Biochemist: The target is a lipoprotein from Pseudomonadota: MKTRTTSAWTALCGALALTLSGMAMAADHPLLEPGKAFVDSRGMTLYTYAEDEDGKSTCNADCAKNWPPLMANKGASDDGDWTVVSRDDGSLQWAYMGSPLYTYKADKKPGDTSGDGKKDNAWQVARPVED

The starting design is an 89-residue minibinder: GIVSVEFMTIFLNGEEISFEDLSETIREQIIEEVREDLIEFGYSEDEELEIIVEEISPEDYDYYFNIAAELKDENGETVYINVQYWVKQ

Backbone model:
């Protein structure tokens, strides 16, 4: 009695419906859309602060309560013009072209820009650098 | 009145975490920060605000809020939070 175990075709067990293995790490920095102000993942306006220096936030403590930093995960890494900078408390913040990014506490809906021009224009809506 | 809240992102000492994975001590402080935000925004404090943490349909979002704060953990150590959340009344 001979069982035909010609499992030479066991290569047929390539059930490759595996493209569903989750997007482990989408970039968590803002999307660059030419001509559009940067927004966070919820569509809320992002700002830069003119008193910030060379990839370093000077907006801490009470300033950060009013202008919450755009937080980066500890696993985040630089991606072109997007850099991850350390805050004084050890947390990580996204920066664009060396300018740390923030939201504004008084903005309550996507499309709000009530922070623009605050403190003698030190606070400005963050925008892509154009040529 | 009753306010429904959905936490979208929470960072504890720079690490993303869900509300349910936080300690009870940290969760209670976050809820108090939410209450303070709502009162400052204009919700009446004459009525007890009841905050219900739940998933909210995106079309039902009314307002967006951020919290950046220093809290104390169960051992009295300072922790830093950054929280983004939506509310519906």
């Amino acid at each position: 009695m001979k069982t035909r175990t010609t499992s030479a075709w066991t290569a047929l067990c390539g059930a490759l419906a595996l493209t569903l293995s989750g997007m482990a790490m989408a970039a968590d920095h803002p999307l660059l859309e030419p001509g559009k102000a940067f927004v966070d993942s919820r569509g809320m306006t992002l700002y830069t602060y003119a008193e910030d220096e060379d990839g370093k936030s000077t907006c801490n403590a009470d300033c950060a309560k009013n202008w919450p930093p755009l937080m980066a995960n500890k696993g985040a890494s630089d991606d072109g013009d997007w850099t991850v900078v350390s805050r004084d408390d050890g947390s990580l913040q996204w920066a664009y072209m060396g300018s740390p990014l923030y939201t504004y506490k008084a903005d309550k809906k996507p499309g709000d820009t009530s922070g623009d021009g605050k403190k003698d224009n030190a606070w400005q809506v963050a925008r892509p650098v154009e040529d | 009145g009753i306010v429904s809240v959905e936490f979208m992102t929470i960072f504890l000492n720079g690490e993303e975490i869900s509300f349910e994975d936080l300690s009870e001590t940290i969760r209670e402080q976050i809820i108090e920060e939410v209450r303070e935000d709502l009162i400052e925004f204009g919700y009446s404090e004459d009525e007890e605000l009841e905050i219900i943490v739940e998933e909210i349909s995106p079309e039902d979002y009314d307002y967006y809020f951020n919290i950046a704060a220093e809290l104390k953990d169960e051992n009295g150590e300072t922790v830093y939070i950054n929280v983004q959340y939506w509310v519906k009344q």

Where do they meet?

Structural biologist: Mostly on the target's loops. All structures and outcomes here are computed, not measured, and real binding may differ. On the binder's third strand, Tyr64 makes a backbone hydrogen bond with target Lys108 and lies against target Arg42 and Met44, while binder Asn66 hydrogen-bonds to target Thr103. Binder Phe11 and Asn82 rest on target Met71, and binder Asp37 pairs with target Lys105.

Biochemist: Does the binder candidate Phe11His/Gly14Asp/Phe65Gln raise, lower or preserve binding?

Structural biologist: It lowers predicted binding sharply, and no reliable pose emerges. Binder Phe11, on the first strand, covers target Met71, Ala72 and Asn73, and polar histidine may suit that patch less well. The swaps at loop position 14 and strand position 65 could also contribute.

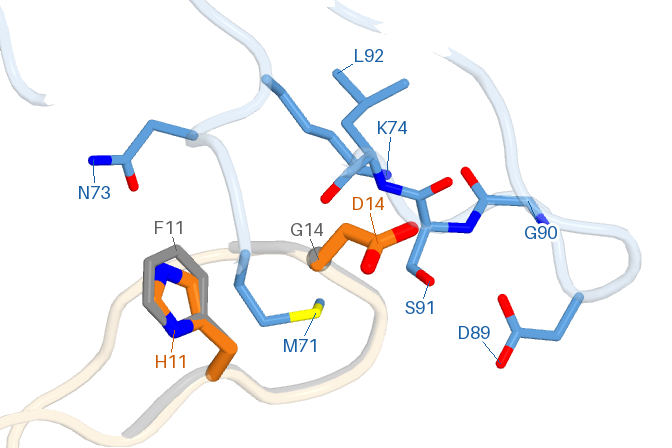
Phe11His and Gly14Asp overlaid on the earlier pose, with old side chains gray, new ones orange, and target residues including Met71, Asn73 and Lys74 blue. Each close-up shows one of several predicted models, with close polar atoms joined by dashes; the text follows the consensus of the predictions, so the two can differ.

Biochemist: Does Phe65Gln/Asn66Asp/Trp86Tyr give the target a stronger partner than the start?

Structural biologist: Yes, a much stronger one in the prediction, and it becomes the best design so far. Binder Asp66 keeps the contacts with target Pro68 and Thr103, and its negative charge adds a salt bridge to target Arg42. On the fourth strand, Tyr86 settles against that arginine, which tryptophan only grazed. Binder Gln65 gives up the packing on target Lys108. The pose shifts too, so no single swap earns the credit.

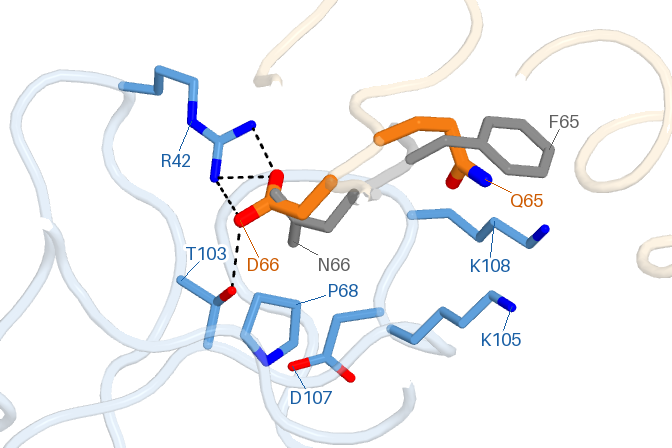
Asn66Asp and Phe65Gln beside target Arg42, Pro68, Thr103 and Lys108.

Biochemist: Building on that, what does Phe11Met/Glu55Met/Asp62Glu do to binding?

Structural biologist: It is predicted to impair it severely, with no dependable placement. Binder positions 55 and 62 hardly reach the target, so suspicion falls on position 11, where flexible methionine may not replace a flat ring against target Met71 and Asn73.

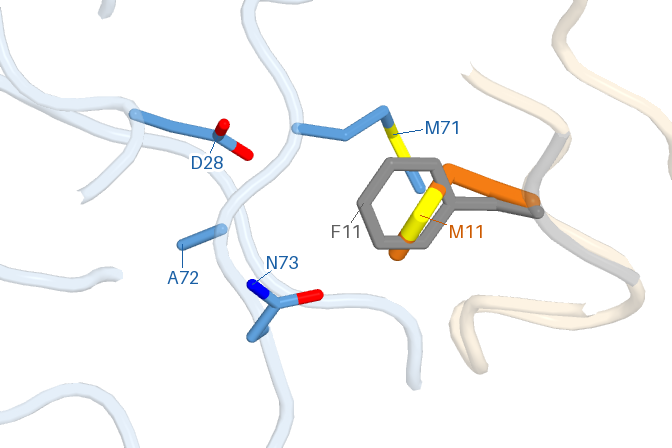
Phe11Met overlaid on the earlier pose, near target Met71, Ala72 and Asn73.

Biochemist: Does Phe11Ile/Asn82Tyr/Tyr85Trp tend to improve or spoil binding?

Structural biologist: It spoils modelled binding badly, leaving the pose uncertain. Binder Phe11 and Asn82 both lean on target Met71, so a branched side chain and a bulky ring may fit poorly around it. Binder Tyr85 only brushes target Arg42 beforehand.

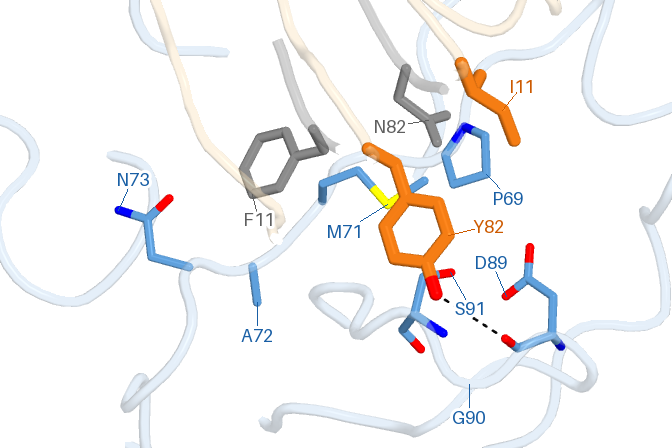
Asn82Tyr and Phe11Ile beside target Pro69, Met71 and Asn73.

Biochemist: Does Phe11Asn/Glu55Val/Tyr86Met raise binding, lower it or leave it alone?

Structural biologist: It lowers computed binding greatly. In a shifted pose, binder Asn11 still touches target Met71 but not Asn73, and binder Met86 loses the tyrosine's hold on target Arg42. Position 55 stays peripheral. A new backbone hydrogen bond from binder Gly14 to target Lys74 apparently cannot make up for the two rings.

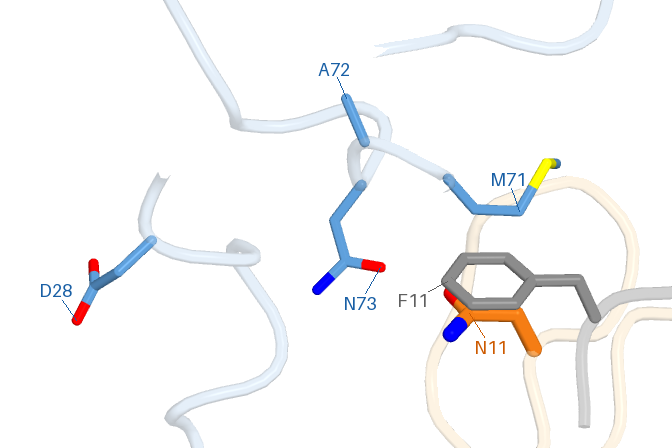
Phe11Asn beside target Met71, Ala72 and Asn73.

Biochemist: Is Glu6Met/Ile56Ser/Asp66Thr a stronger partner than the best design so far?

Structural biologist: No, it is predicted to be far weaker, with no trustworthy pose. Of the three original residues, only Asp66 steadily engages the target. Threonine removes its charge and branches close to the backbone, which may disturb the fit at target Pro68 and Thr103.

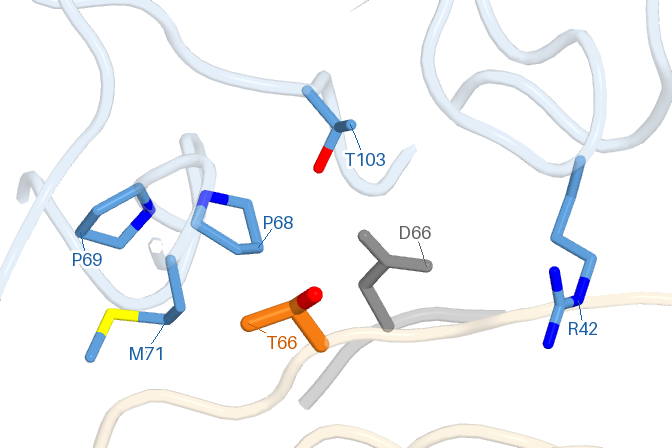
Asp66Thr beside target Arg42, Pro68 and Thr103.

Biochemist: Briefly, Gln65Gly/Asp66Asn/Ile67Phe and binding?

Structural biologist: It improves predicted binding, and this becomes the best design so far. Binder Gly65 makes a backbone hydrogen bond to target Arg42. Binder Asn66 keeps the bond to target Thr103 but loses the salt bridge and the packing on target Pro68, which binder Phe67 only skims. As the pose shifts, the backbone of binder Tyr85 also bonds to target Arg42, binder Asn82 bonds to the backbone of target Pro69, and binder Asp37 switches from target Lys105 to Lys108. Glycine may let the strand settle differently, though nothing isolates it. Evidently a charge at 66 is not essential.

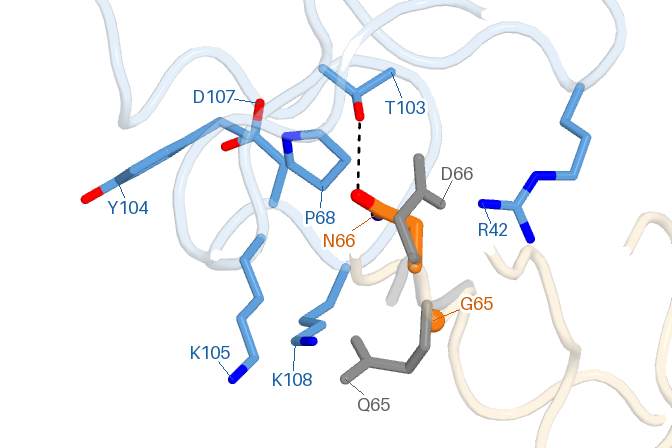
Asp66Asn and Gln65Gly beside target Arg42, Thr103, Lys105 and Lys108.

Biochemist: From there, does Phe11Tyr/Asn66Ser/Gln84Lys improve or spoil binding?

Structural biologist: It is expected to spoil it badly, and the binder cannot be placed reliably. Binder Gln84 hydrogen-bonds to target Asp40 and lies on target Arg42, which could repel a lysine. Serine may be too short to reach target Thr103, and position 11 must also accommodate a hydroxyl.

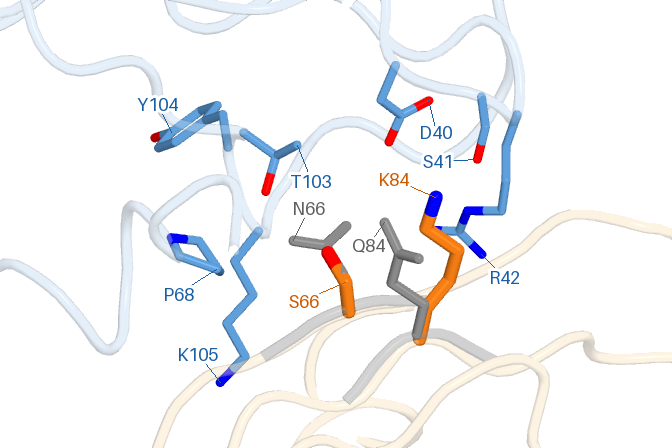
Asn66Ser and Gln84Lys overlaid on the earlier pose, near target Asp40, Arg42 and Thr103.

Biochemist: Which way does Phe11Gln/Ala68Ile/Asn82Leu move binding, if at all?

Structural biologist: Far down in the prediction, with no clear pose. Leucine's side chain cannot reproduce the hydrogen bond from binder Asn82 to target Pro69. Isoleucine may crowd target Pro68 where alanine fits, and glutamine takes the ring away from target Met71.

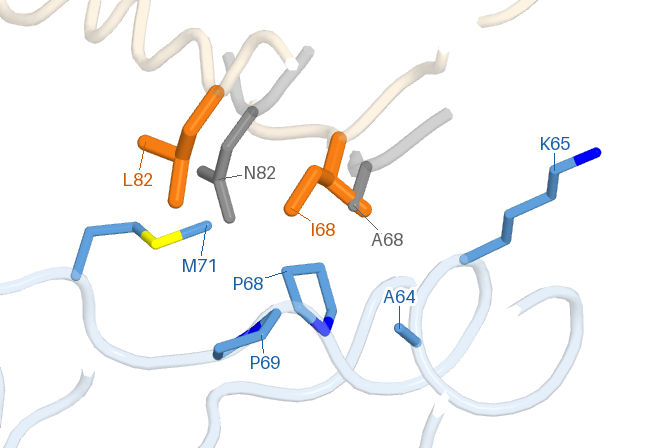
Ala68Ile and Asn82Leu beside target Pro68, Pro69 and Met71.

Biochemist: Would Phe11Tyr/Asn66His/Asn82Ser make a stronger partner?

Structural biologist: No, a much weaker one as modelled. Binder Tyr11 adds a hydrogen bond to target Asn73, and binder His66 reaches target Pro68 while keeping the bond to Thr103. But binder Ser82 loses target Pro69 and most of its contact with Met71. The shifted pose also costs contacts elsewhere, including binder Glu16's bond to target Asn73. Those losses may outweigh the local gains.

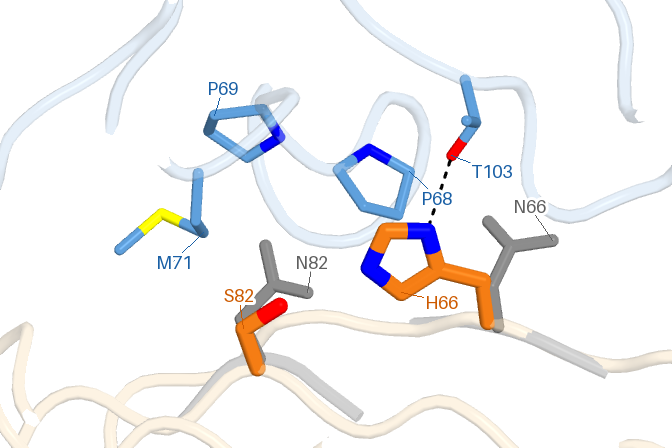
Asn66His and Asn82Ser near target Pro68, Pro69, Met71 and Thr103, with the old binder overlaid on the new pose.

Biochemist: In short, what about Glu33Tyr/Tyr64Phe/Tyr80Arg?

Structural biologist: It strongly impairs predicted binding. On the binder's helix, Tyr33 forfeits the glutamate's salt bridge to target Lys65. Binder Phe64 keeps its backbone bond but loses target Lys109, and binder Met8 and Gln84 lose their respective links to target Arg42 and Asp40. Binder Arg80 gains a salt bridge to target Asp89, seemingly too little to compensate.

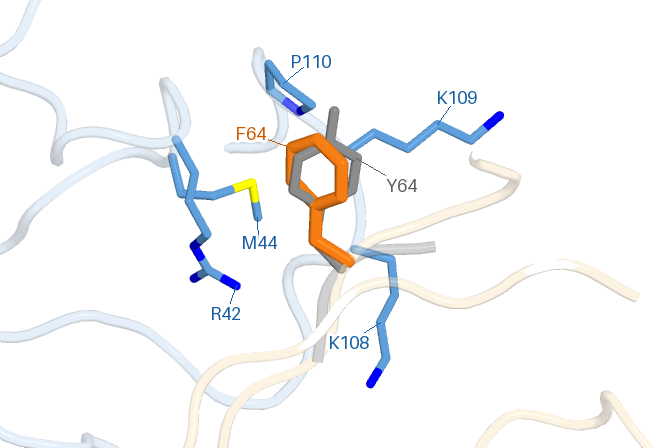
Tyr64Phe beside target Arg42, Met44, Lys108, Lys109 and Pro110.

Biochemist: Does Phe11Gln/Glu40Trp/Gly65Asp tend to help or harm binding?

Structural biologist: It harms computed binding greatly, and no convincing complex forms. Tryptophan cannot keep the salt bridge from binder Glu40 to target Lys105. Aspartate at 65 may disturb the backbone's approach to target Arg42, and the ring at 11 is gone too.

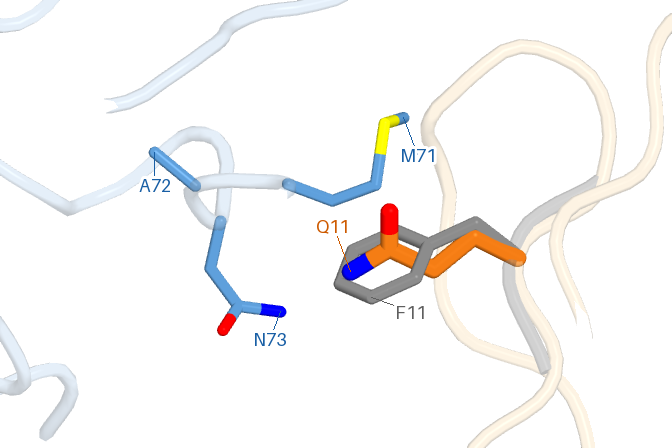
Phe11Gln overlaid on the earlier pose, near target Met71, Ala72 and Asn73.

Biochemist: Does Phe11Tyr/Tyr63Arg/Tyr86Trp raise, lower or preserve binding?

Structural biologist: It lowers predicted binding steeply, leaving the pose unresolved. Binder Tyr63 lies along target Lys108, so arginine would bring like charges together. Tryptophan at 86 scarcely meets target Arg42 in the starting design and may again fit poorly. The share due to Tyr11 is unclear.

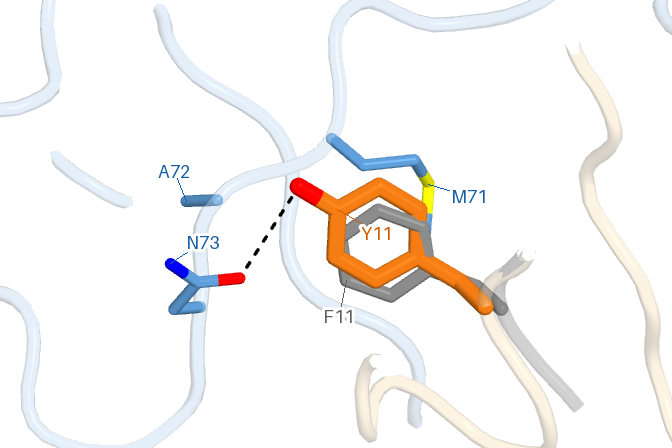
Phe11Tyr beside target Met71, Ala72 and Asn73.

Biochemist: Does the target get a stronger partner from Met8Arg/Glu40Trp/Phe67Tyr?

Structural biologist: No, a far weaker one is expected, without a settled pose. Binder Met8 rests against target Arg42, where another arginine could be repelled. Tryptophan at 40 removes an acidic partner for target Lys105, while position 67 has little contact to lose.

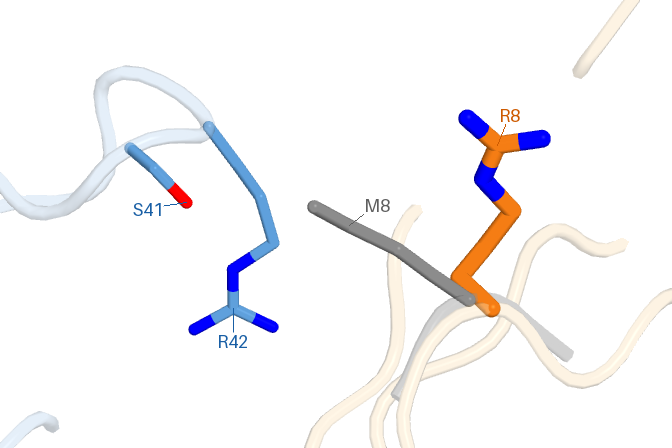
Met8Arg beside target Ser41 and Arg42.

Biochemist: Briefly, Glu70Ile/Gln84Val/Tyr85Gln and binding?

Structural biologist: It impairs modelled binding heavily, and the placement is unreliable. Valine cannot supply binder Gln84's hydrogen bond to target Asp40. Binder Tyr85 bonds to target Arg42 through its backbone, and binder Glu70 only grazes target Ala61, so the contacts say little about those two swaps.

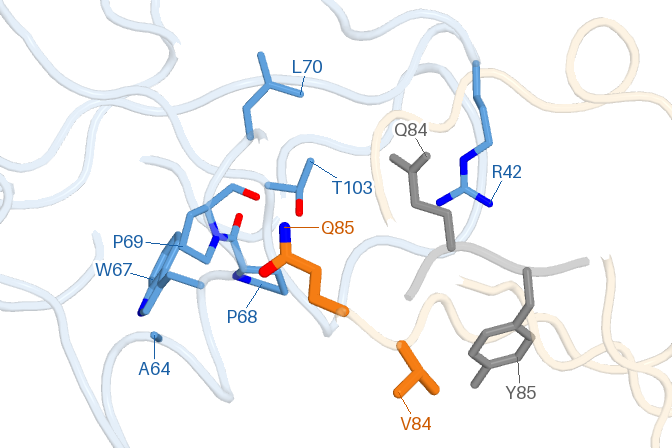
Tyr85Gln and Gln84Val overlaid on the earlier pose, near target Arg42, Pro68 and Thr103.

Biochemist: Is Phe11Asp/Tyr63Trp/Tyr64His likely to improve or spoil binding?

Structural biologist: It is predicted to spoil it severely, with no credible pose. Binder Tyr64 spans target Arg42, Met44, Lys109 and Pro110, a surface histidine may be too small to cover. Tryptophan adds bulk near target Lys108, and aspartate would put a charge against nonpolar target Met71.

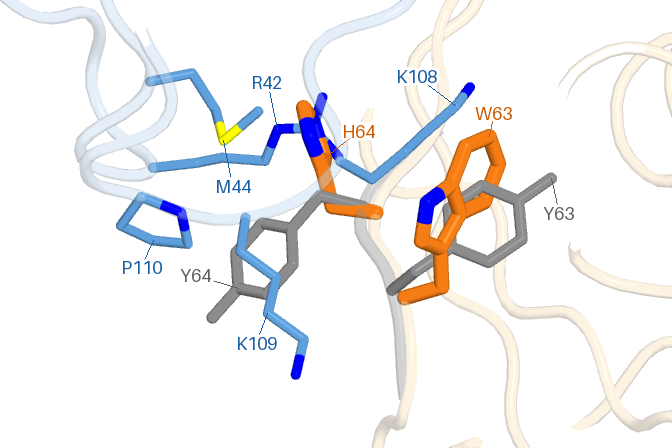
Tyr64His and Tyr63Trp overlaid on the earlier pose, near target Arg42, Met44, Lys108 and Pro110.

Biochemist: Does binding rise, fall or hold with Gly65Ala/Glu70Asn/Tyr86Glu?

Structural biologist: It falls a long way in the prediction. Binder Ala65 loses the backbone bond to target Arg42, and binder Asn70 makes no lasting contact. Binder Glu86 trades ring packing for a salt bridge with that arginine, while binder Asp37 returns from target Lys108 to Lys105. This suggests that charge pairing alone cannot replace a close fit around target Arg42.

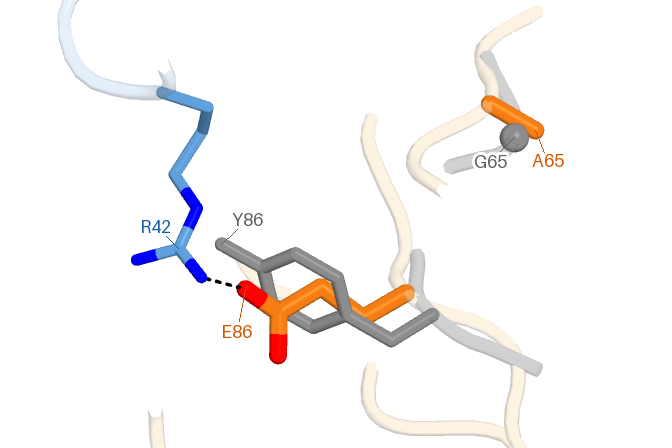
Tyr86Glu and Gly65Ala beside target Arg42.

Biochemist: Which candidate is best overall?

Structural biologist: The one from Gln65Gly/Asp66Asn/Ile67Phe. It differs from the start by Phe65Gly/Ile67Phe/Trp86Tyr and is predicted to bind far better, with a confidently modelled interface. Its sequence is: GIVSVEFMTIFLNGEEISFEDLSETIREQIIEEVREDLIEFGYSEDEELEIIVEEISPEDYDYYGNFAAELKDENGETVYINVQYYVKQ

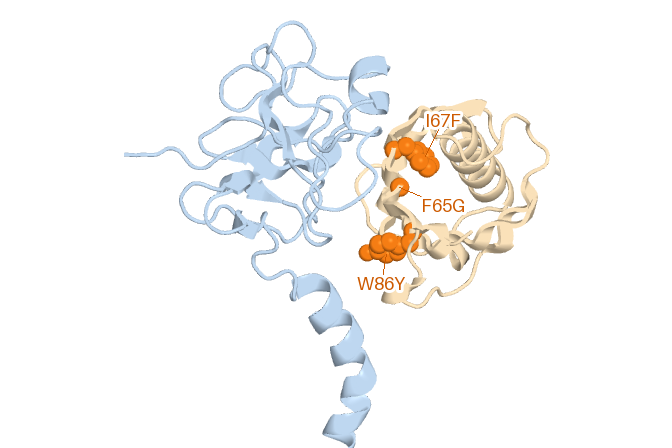
The final complex, with the target pale blue, the binder pale orange, and side chains that differ from the start as orange spheres.

Biochemist: What does this target want from a binder?

Structural biologist: The swaps come in groups, so individual preferences are inferences. The predictions favor surrounding target Arg42 with packing from binder Met8, Tyr64, Gln84 and Tyr86, plus backbone hydrogen bonds from Gly65 and Tyr85. They favor phenylalanine at binder position 11 against target Met71, since every candidate replacing it fares much worse. Amides at binder positions 66, 82 and 84 suit target Thr103, Pro69 and Asp40, though aspartate also serves at 66. Acids at helix positions 33, 37 and 40 match target Lys65, Lys108 and Lys105.

The predictions argue against positive charges near target Arg42 or Lys108, against removing those helix acids, and against trading established packing and hydrogen bonds for a new salt bridge.